Designing a nanobody against an archaeal DUF192 protein

A loop histidine, in a site otherwise rich in oily and aromatic side chains, is the landmark of our target, a DUF192 domain-containing protein from Archaea. The binder is a nanobody, a single antibody domain with the binding loops CDR1, CDR2 and CDR3. Nothing here was measured: all structures and effects on binding are computed predictions.

Target sequence: MALNNFTYTDERNKKRAIKVKRVSVFSTGLMFKRNSSPLLFDMGEYRTFSIHSLFCPRFKALWLDTEKKVVKIIDVKPWKLNLRGEGRYLLEIPLK

Starting nanobody: QVQLVESGGGLVQAGGSLRLSCAASGSTFIFLIMGWYRQAPGKQRDFLAVIASNGGTHYADSVKGRFTISRDNAKNTAYLQMNSLKVEDTAVYYCAAILSRTDFDQYWGQGTQVTVSS

Predicted structure:
């Protein structure tokens, strides 16, 4: 259960650092979790994709480009489908 | 290829019941999530219920207490028991199955018509 430092450029063009758990793109992510660390998905390439929040808590979703700059942010409520964005990385930050 | 096939739709009088089934074919996977959605003419597709492979469920407020989702993992099949049906429940009912967090692991059926007459 290792956390990694991850540095990215936020939507205000500021450098941010956050401790994340790196997970496979096939991971269930935040599903069934109560107090998860932030999760980082690496899609391997820049692409358009959708996510869902079934069985997830509320979280902030950040799509990041290959330069690790935020290109889209959404505040995701539980039980949603078809939340679309573009990026290479997806950062999911649980919200309280 | 993976296909989801809904069955059990049809015409039913208000107050009646129907049981929908959704069978997965072409796959040996047990889907992490199976669920039911519906779409009435001119409306957006609405969430109804989902069930995870561990048995966890979640329902839309509009159907709580009337609809029950279940699944049989050995048959890779989900069911929707619909009781106390109302004319407002008239719609095409769609099954969905999901392996992970992204849409490239998401599957949809063609839909089955449910018509509730007064």

Residues are numbered sequentially along each chain, not by an antibody scheme. In the starting model, the nanobody's CDR3 lies along the landmark, target His52, while CDR1 and CDR2 face target Met31, Phe32 and Phe55. Each candidate is made from the current lead, the best design so far, and compared with it. Mutations are always in the nanobody.

1. Thr57 in CDR2 only grazes target Phe55. Is Thr57→Asp beneficial, detrimental or neutral? Prediction: neutral. The aspartate finds no lasting partner on the target. This position probably lies at the fringe, where a new charge matters little. The starting design remains the current lead.

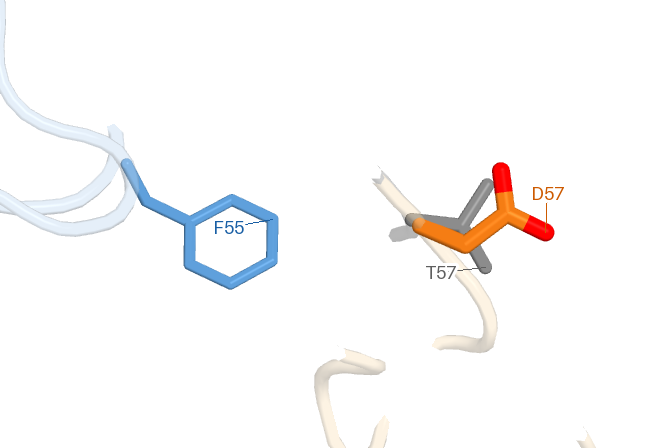
Thr57→Asp near target Phe55, with the old side chain in gray, the new one in orange and target residues in blue. In every panel, a dashed line is a polar contact in that particular model; the text follows the consensus of the predictions, so the two can differ.

2. Leu32 in CDR1 rests against target Thr28 and Met31. Should we expect Leu32→Tyr to boost binding? Prediction: no, expect about the same. The tyrosine makes no steady contact, but nanobody Arg101 now reaches target Cys56, and nanobody Phe104 meets target Val25 and Met43. These gains may offset the loss. The mutation is not kept.

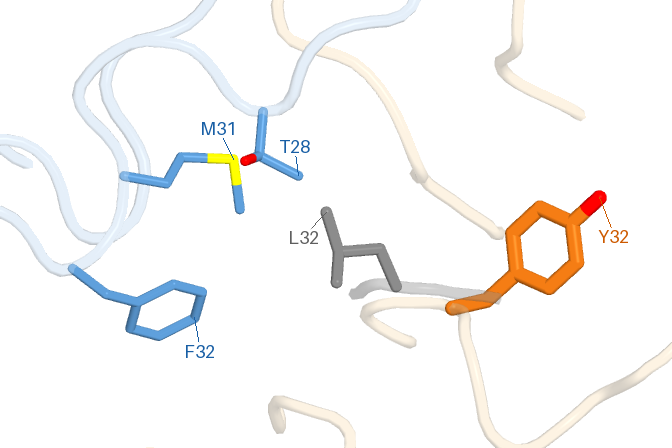
Leu32→Tyr, shown with target Thr28, Met31 and Phe32.

3. Phe104 in CDR3 brushes target Phe26 and Arg47. After Phe104→Glu, does binding go down? Prediction: no, it stays roughly level. The glutamate lies against target Phe49 and Ser50. Elsewhere, nanobody His58 and Thr102 gain contacts, while framework Tyr37 leaves target Leu81. The ring was making little contact in this design, which may be why it can be spared. The current lead is unchanged.

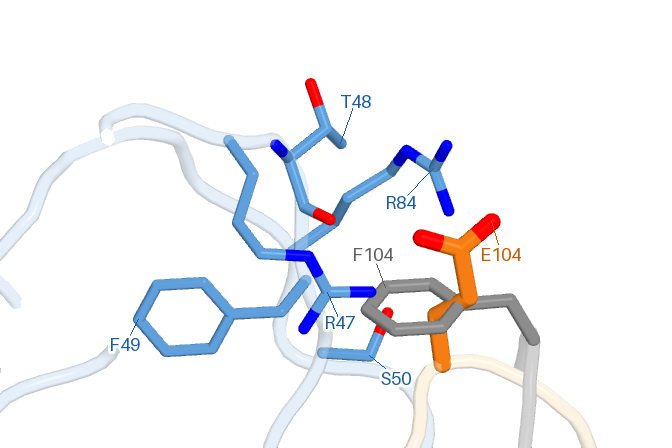
Phe104→Glu, with the old binder laid onto the new pose, beside target Arg47, Phe49 and Ser50.

4. Ile33 in CDR1 nestles among target Met31, Leu54 and Phe55. Which label fits Ile33→Leu: beneficial, detrimental or neutral? Prediction: detrimental. The candidate cannot be placed on the target with confidence, so there are no new contacts to interpret. Leucine is just as large and oily but branches farther from the backbone, which suggests that this patch is sensitive to shape. Ile33 stays.

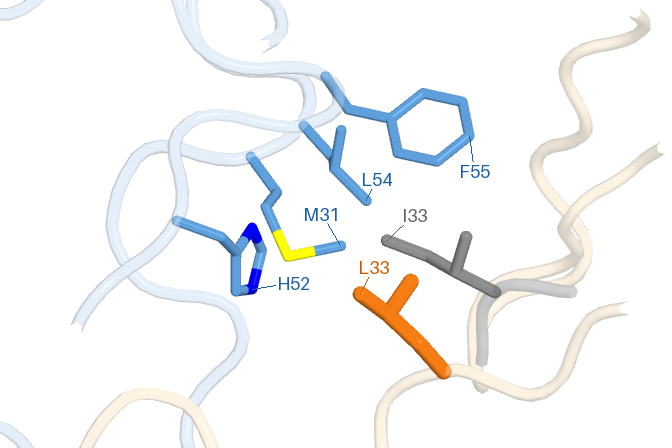
Ile33→Leu among target Met31, His52, Leu54 and Phe55.

5. Thr102 in CDR3 makes only glancing contact with target Phe49 and Ser50. Is Thr102→Val likely to strengthen binding? Prediction: yes, a boost is likely. Valine settles into a pocket formed by target Phe41, Met43, Phe49, Ile51 and Leu90, and its neighbor Asp103 also reaches target Met43. Valine has nearly the shape of threonine, with a methyl in place of the hydroxyl. Burying a hydroxyl without a hydrogen-bond partner is costly, so the swap probably lets the side chain enter this greasy pocket. The candidate becomes the current lead.

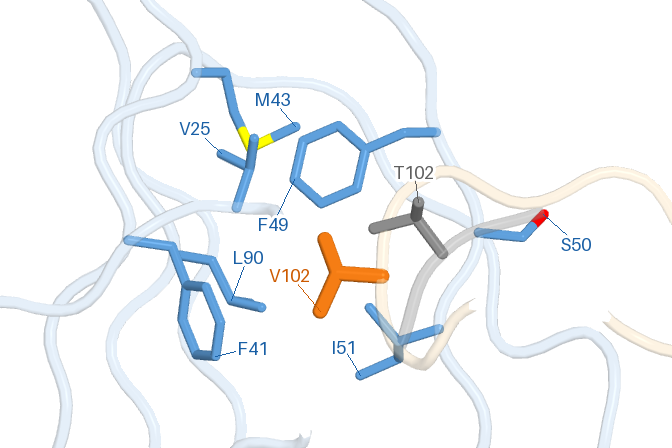
Thr102→Val with target Phe41, Met43, Phe49, Ile51 and Leu90.

6. Arg101 in CDR3 lies against target Thr28, Met31 and His52, hydrogen-bonds to the His52 backbone and forms a salt bridge with target Glu92. Does Arg101→Asn weaken binding? Prediction: yes, it falls sharply. Asparagine hydrogen-bonds to target His52 and to the backbone of Ser27 and Thr28, but the link to Glu92 is gone. Nanobody Ser100 also loses its backbone bond to target His52, and Val102 slips away from target Ile51. The short side chain seems unable to reach the glutamate or hold the loop in place. Arg101 is retained.

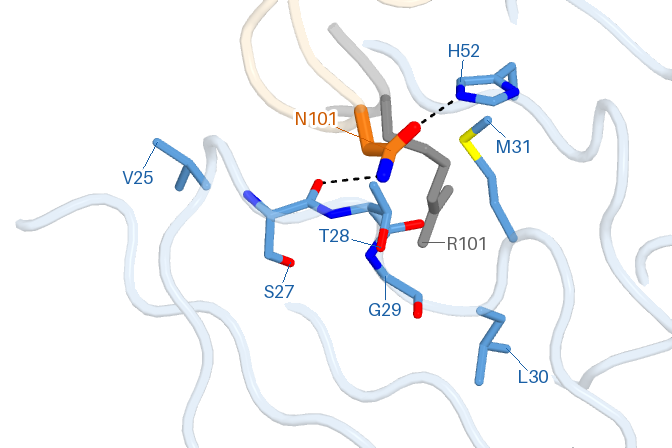
Arg101→Asn beside target Ser27, Thr28, Met31 and His52.

7. Ile98, early in CDR3, leans on target His52. Would you call Ile98→Val beneficial, detrimental or neutral? Prediction: strongly detrimental. Valine still touches the histidine, so the local contact does not explain the drop. Farther away, nanobody Leu32, Ile33 and Asn54 lose their respective contacts with target Met31, Phe55 and Phe32, while new ones form at target Trp79 and Leu81. Removing one carbon may let the whole nanobody tilt. The candidate is set aside.

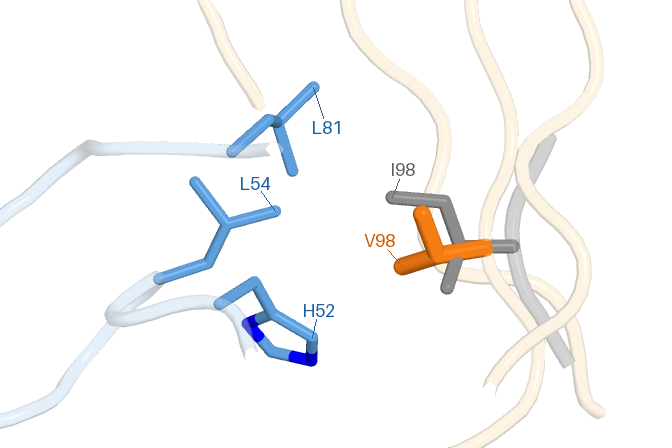
Ile98→Val near target His52, Leu54 and Leu81.

8. Ala52 in CDR2 sits against target Phe32 and Phe55, and Arg101 links the target's His52 backbone to Glu92. Should we expect a boost from Ala52→Asp together with Arg101→Asn? Prediction: no, expect a steep decline. No reliable binding pose emerges. A charge beside aromatic rings is plausibly unwelcome, but the asparagine was already very damaging alone, so the aspartate's share is unknown. Neither mutation is kept.

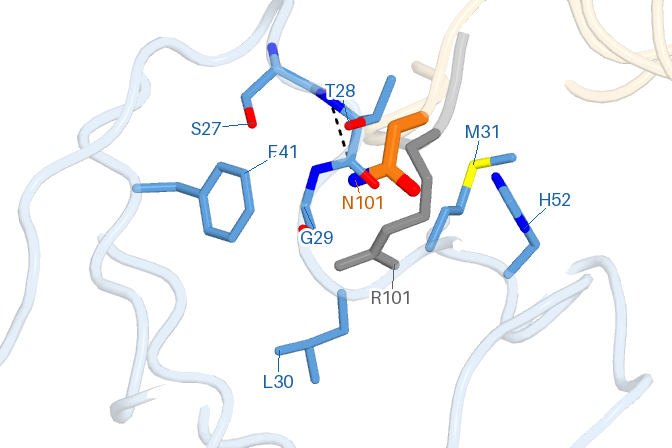
The Arg101→Asn mutation of this pair, with target Thr28, Met31, Phe41 and His52.

9. Nanobody Ala52 again starts against target Phe32 and Phe55. Asp103 in CDR3 touches target Met43 and Phe49, forms a salt bridge with Arg47 and bonds backbone to backbone with Ser50. After Ala52→Ser and Asp103→Glu, does binding drop? Prediction: no, it holds about level. Serine keeps both aromatic neighbors, and glutamate keeps the salt bridge and backbone bond, though not the Met43 contact. Nanobody Ile98 parts from target His52. Preserving small size at one position and negative charge at the other seems sufficient, although opposing effects could be cancelling. The current lead stands.

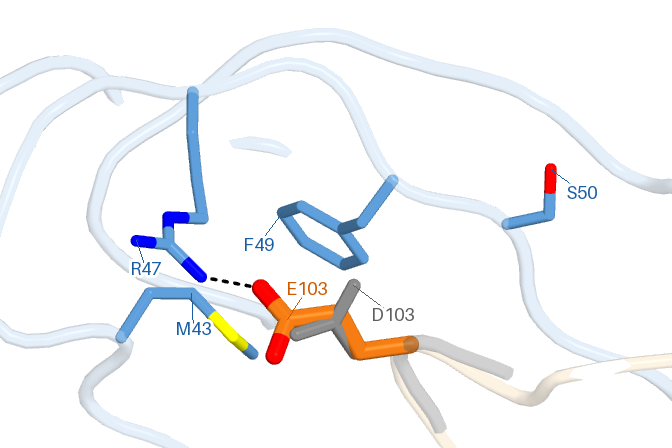
The Asp103→Glu mutation of this pair, with target Met43, Arg47, Phe49 and Ser50.

10. In the current lead, Phe104 lies along target Ser50, Ile51 and His52. Is Phe104→Tyr beneficial, detrimental or neutral? Prediction: beneficial. Tyrosine keeps those contacts and adds hydrogen bonds to target Asn82, including its backbone, while nanobody Gln106 gives up its own bond to that residue. The likely advantage is a hydroxyl that finds a partner without displacing the ring. Glutamate made no difference here, but it was tried before Val102 arrived, when the ring sat elsewhere. Tyr104 joins the current lead.

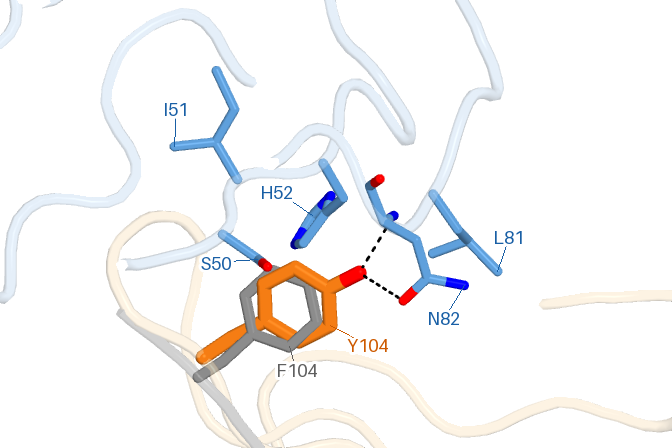
Phe104→Tyr with target Ser50, Ile51, His52, Leu81 and Asn82.

11. Asp103 still pairs with target Arg47, bonds to the Ser50 backbone and touches Met43 and Phe49. Should Asp103→Pro improve binding? Prediction: no, expect a decline. Proline contacts target Phe26 and Met43, but the salt bridge and backbone bond vanish, as does the bond from nanobody Ser100 to target His52. Proline has neither a charge nor a backbone NH to donate, which probably explains why it fares poorly where glutamate was tolerated. Asp103 stays.

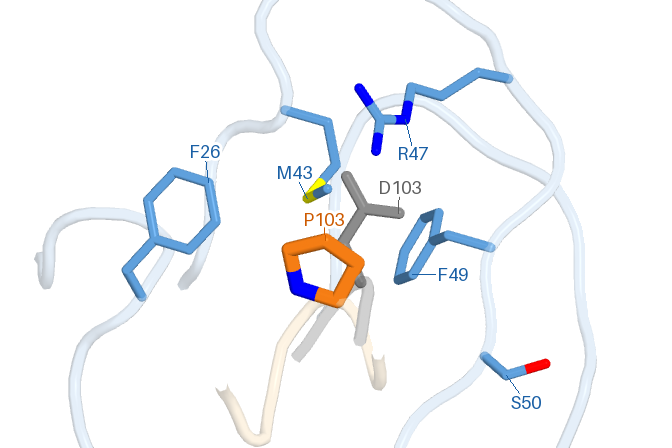
Asp103→Pro beside target Phe26, Met43, Arg47, Phe49 and Ser50.

12. Val50 in CDR2 touches target Phe55. Does binding go down after Val50→Ile? Prediction: no, it stays about level. The longer side chain keeps Phe55 and also reaches target Leu54 and Trp79. There seems to be room for the extra carbon, but a wider set of contacts does not guarantee a better design. Valine is retained.

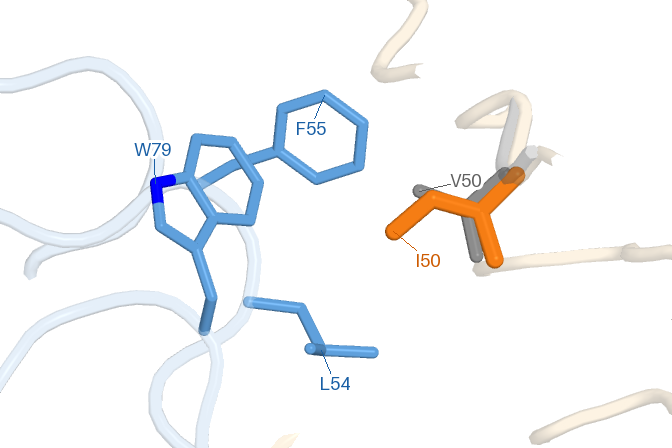
Val50→Ile with target Leu54, Phe55 and Trp79.

13. Gly56 in CDR2 skims target Phe55, and Gln106 in CDR3 lightly touches target Leu81 and Asn82. Are Gly56→Ser and Gln106→Met together beneficial, detrimental or neutral? Prediction: beneficial. Serine rests against target Phe32 and Phe55, while methionine only grazes Leu81. The serine may fill a small gap by the rings, and methionine may suit a leucine neighbor, but neither was tried alone, so the credit belongs to the pair. Both enter the current lead.

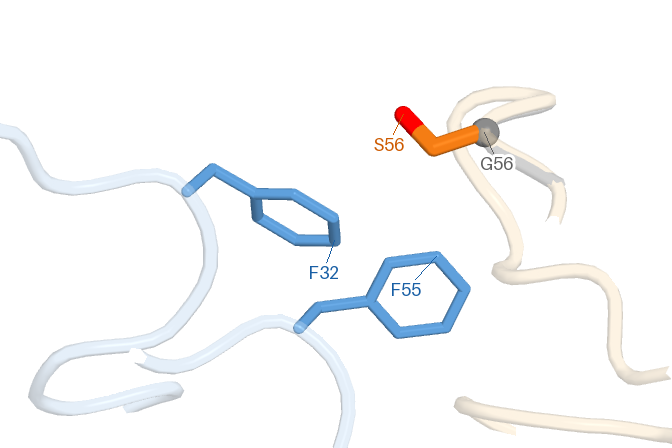
The Gly56→Ser mutation of this pair, with target Phe32 and Phe55.

14. In this updated design, Asp103 has the same target partners: Met43, Arg47, Phe49 and Ser50. Should we expect Asp103→Pro to boost binding now? Prediction: no, expect a large decline. Proline touches only target Phe26. The bonds to Arg47 and Ser50 disappear again, and nanobody Ser100 and Arg101 both lose backbone bonds to target His52. The disturbance appears to spread along the loop. The mutation is discarded.

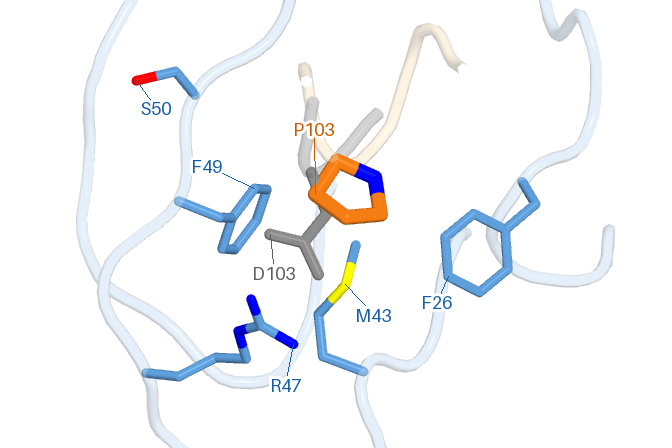
Asp103→Pro in the updated design, with target Phe26, Met43, Arg47, Phe49 and Ser50.

15. Ser100 in CDR3 hydrogen-bonds to target His52 through its backbone. After Ser100→Gly, is binding weaker? Prediction: no, it goes up instead. The bond survives, since it needs no side chain. Nanobody Arg101 trades its packing against target Thr28 for a bond to that residue's backbone, and Met106 settles against target Leu81. However, Ile98 leaves target His52, and Tyr104 loses a backbone bond to target Ser50. These mixed changes do not clearly explain the gain, though glycine may let the loop bend with less strain. This candidate becomes the current lead.

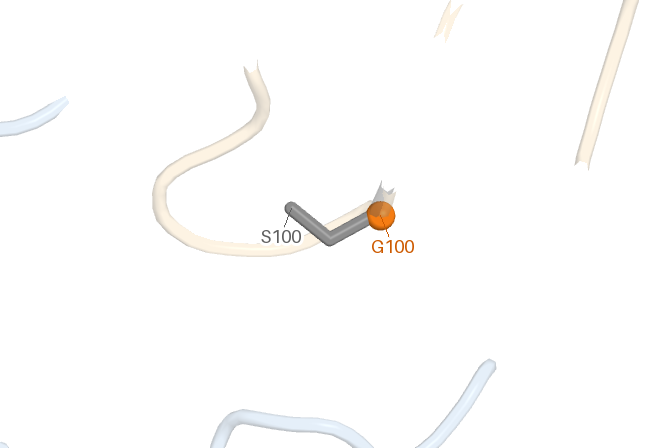
Ser100→Gly, with no target residue close enough to be drawn.

16. Arg101 now bonds to the backbone of target Thr28 and His52, touches Met31 and Cys56, and keeps its salt bridge with Glu92. Which label fits Arg101→His: beneficial, detrimental or neutral? Prediction: neutral. Histidine lies against target Thr28 and hydrogen-bonds to both Glu92 and the His52 backbone. Asparagine, in an earlier design, did not reach Glu92, so connecting these partners may matter more than being an arginine. With no clear gain, Arg101 stays.

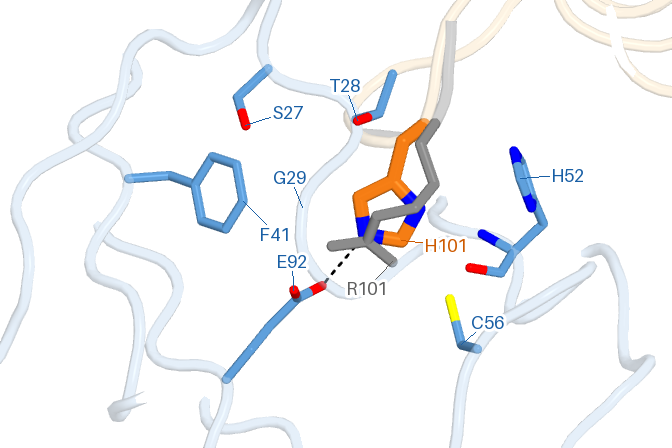
Arg101→His with target Thr28, His52, Cys56 and Glu92.

The best design overall is candidate 15, which carries Gly56→Ser, Ser100→Gly, Thr102→Val, Phe104→Tyr and Gln106→Met. It is predicted to bind far better than the starting nanobody, and its interface is modelled with confidence.

Final nanobody: QVQLVESGGGLVQAGGSLRLSCAASGSTFIFLIMGWYRQAPGKQRDFLAVIASNGSTHYADSVKGRFTISRDNAKNTAYLQMNSLKVEDTAVYYCAAILGRVDYDMYWGQGTQVTVSS

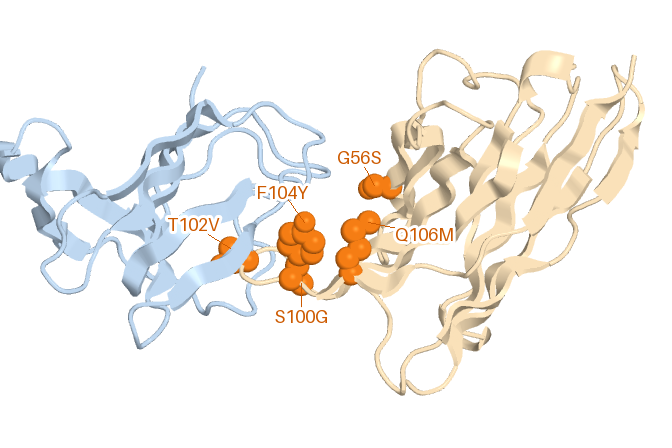
The whole final complex, with the target in pale blue, the nanobody in pale orange and the side chains that differ from the start as orange spheres.

What does this target want from a binder? The predictions favor a CDR3 that bonds to the target backbone at Ser50 and His52, with a matching side chain at each step. Binder position 100 does well as glycine, and 101 needs a hydrogen-bond donor that reaches target Glu92, such as arginine or histidine. Position 102 favors a small hydrophobic residue, valine, for the pocket around target Phe41 and Ile51. Position 103 suits an acid facing target Arg47, and 104 a tyrosine reaching target Asn82.

Around target Met31, Phe32 and Phe55, the predictions favor isoleucine at binder position 33 and a small residue at 52. Ser56 and Met106 are supported only as a pair, while binder positions 32, 50 and 57 tolerate the changes tried. The models argue against a hydroxyl at 102, asparagine at 101 and proline at 103, and against assuming that a mild-looking swap is safe, as Ile33→Leu and Ile98→Val show.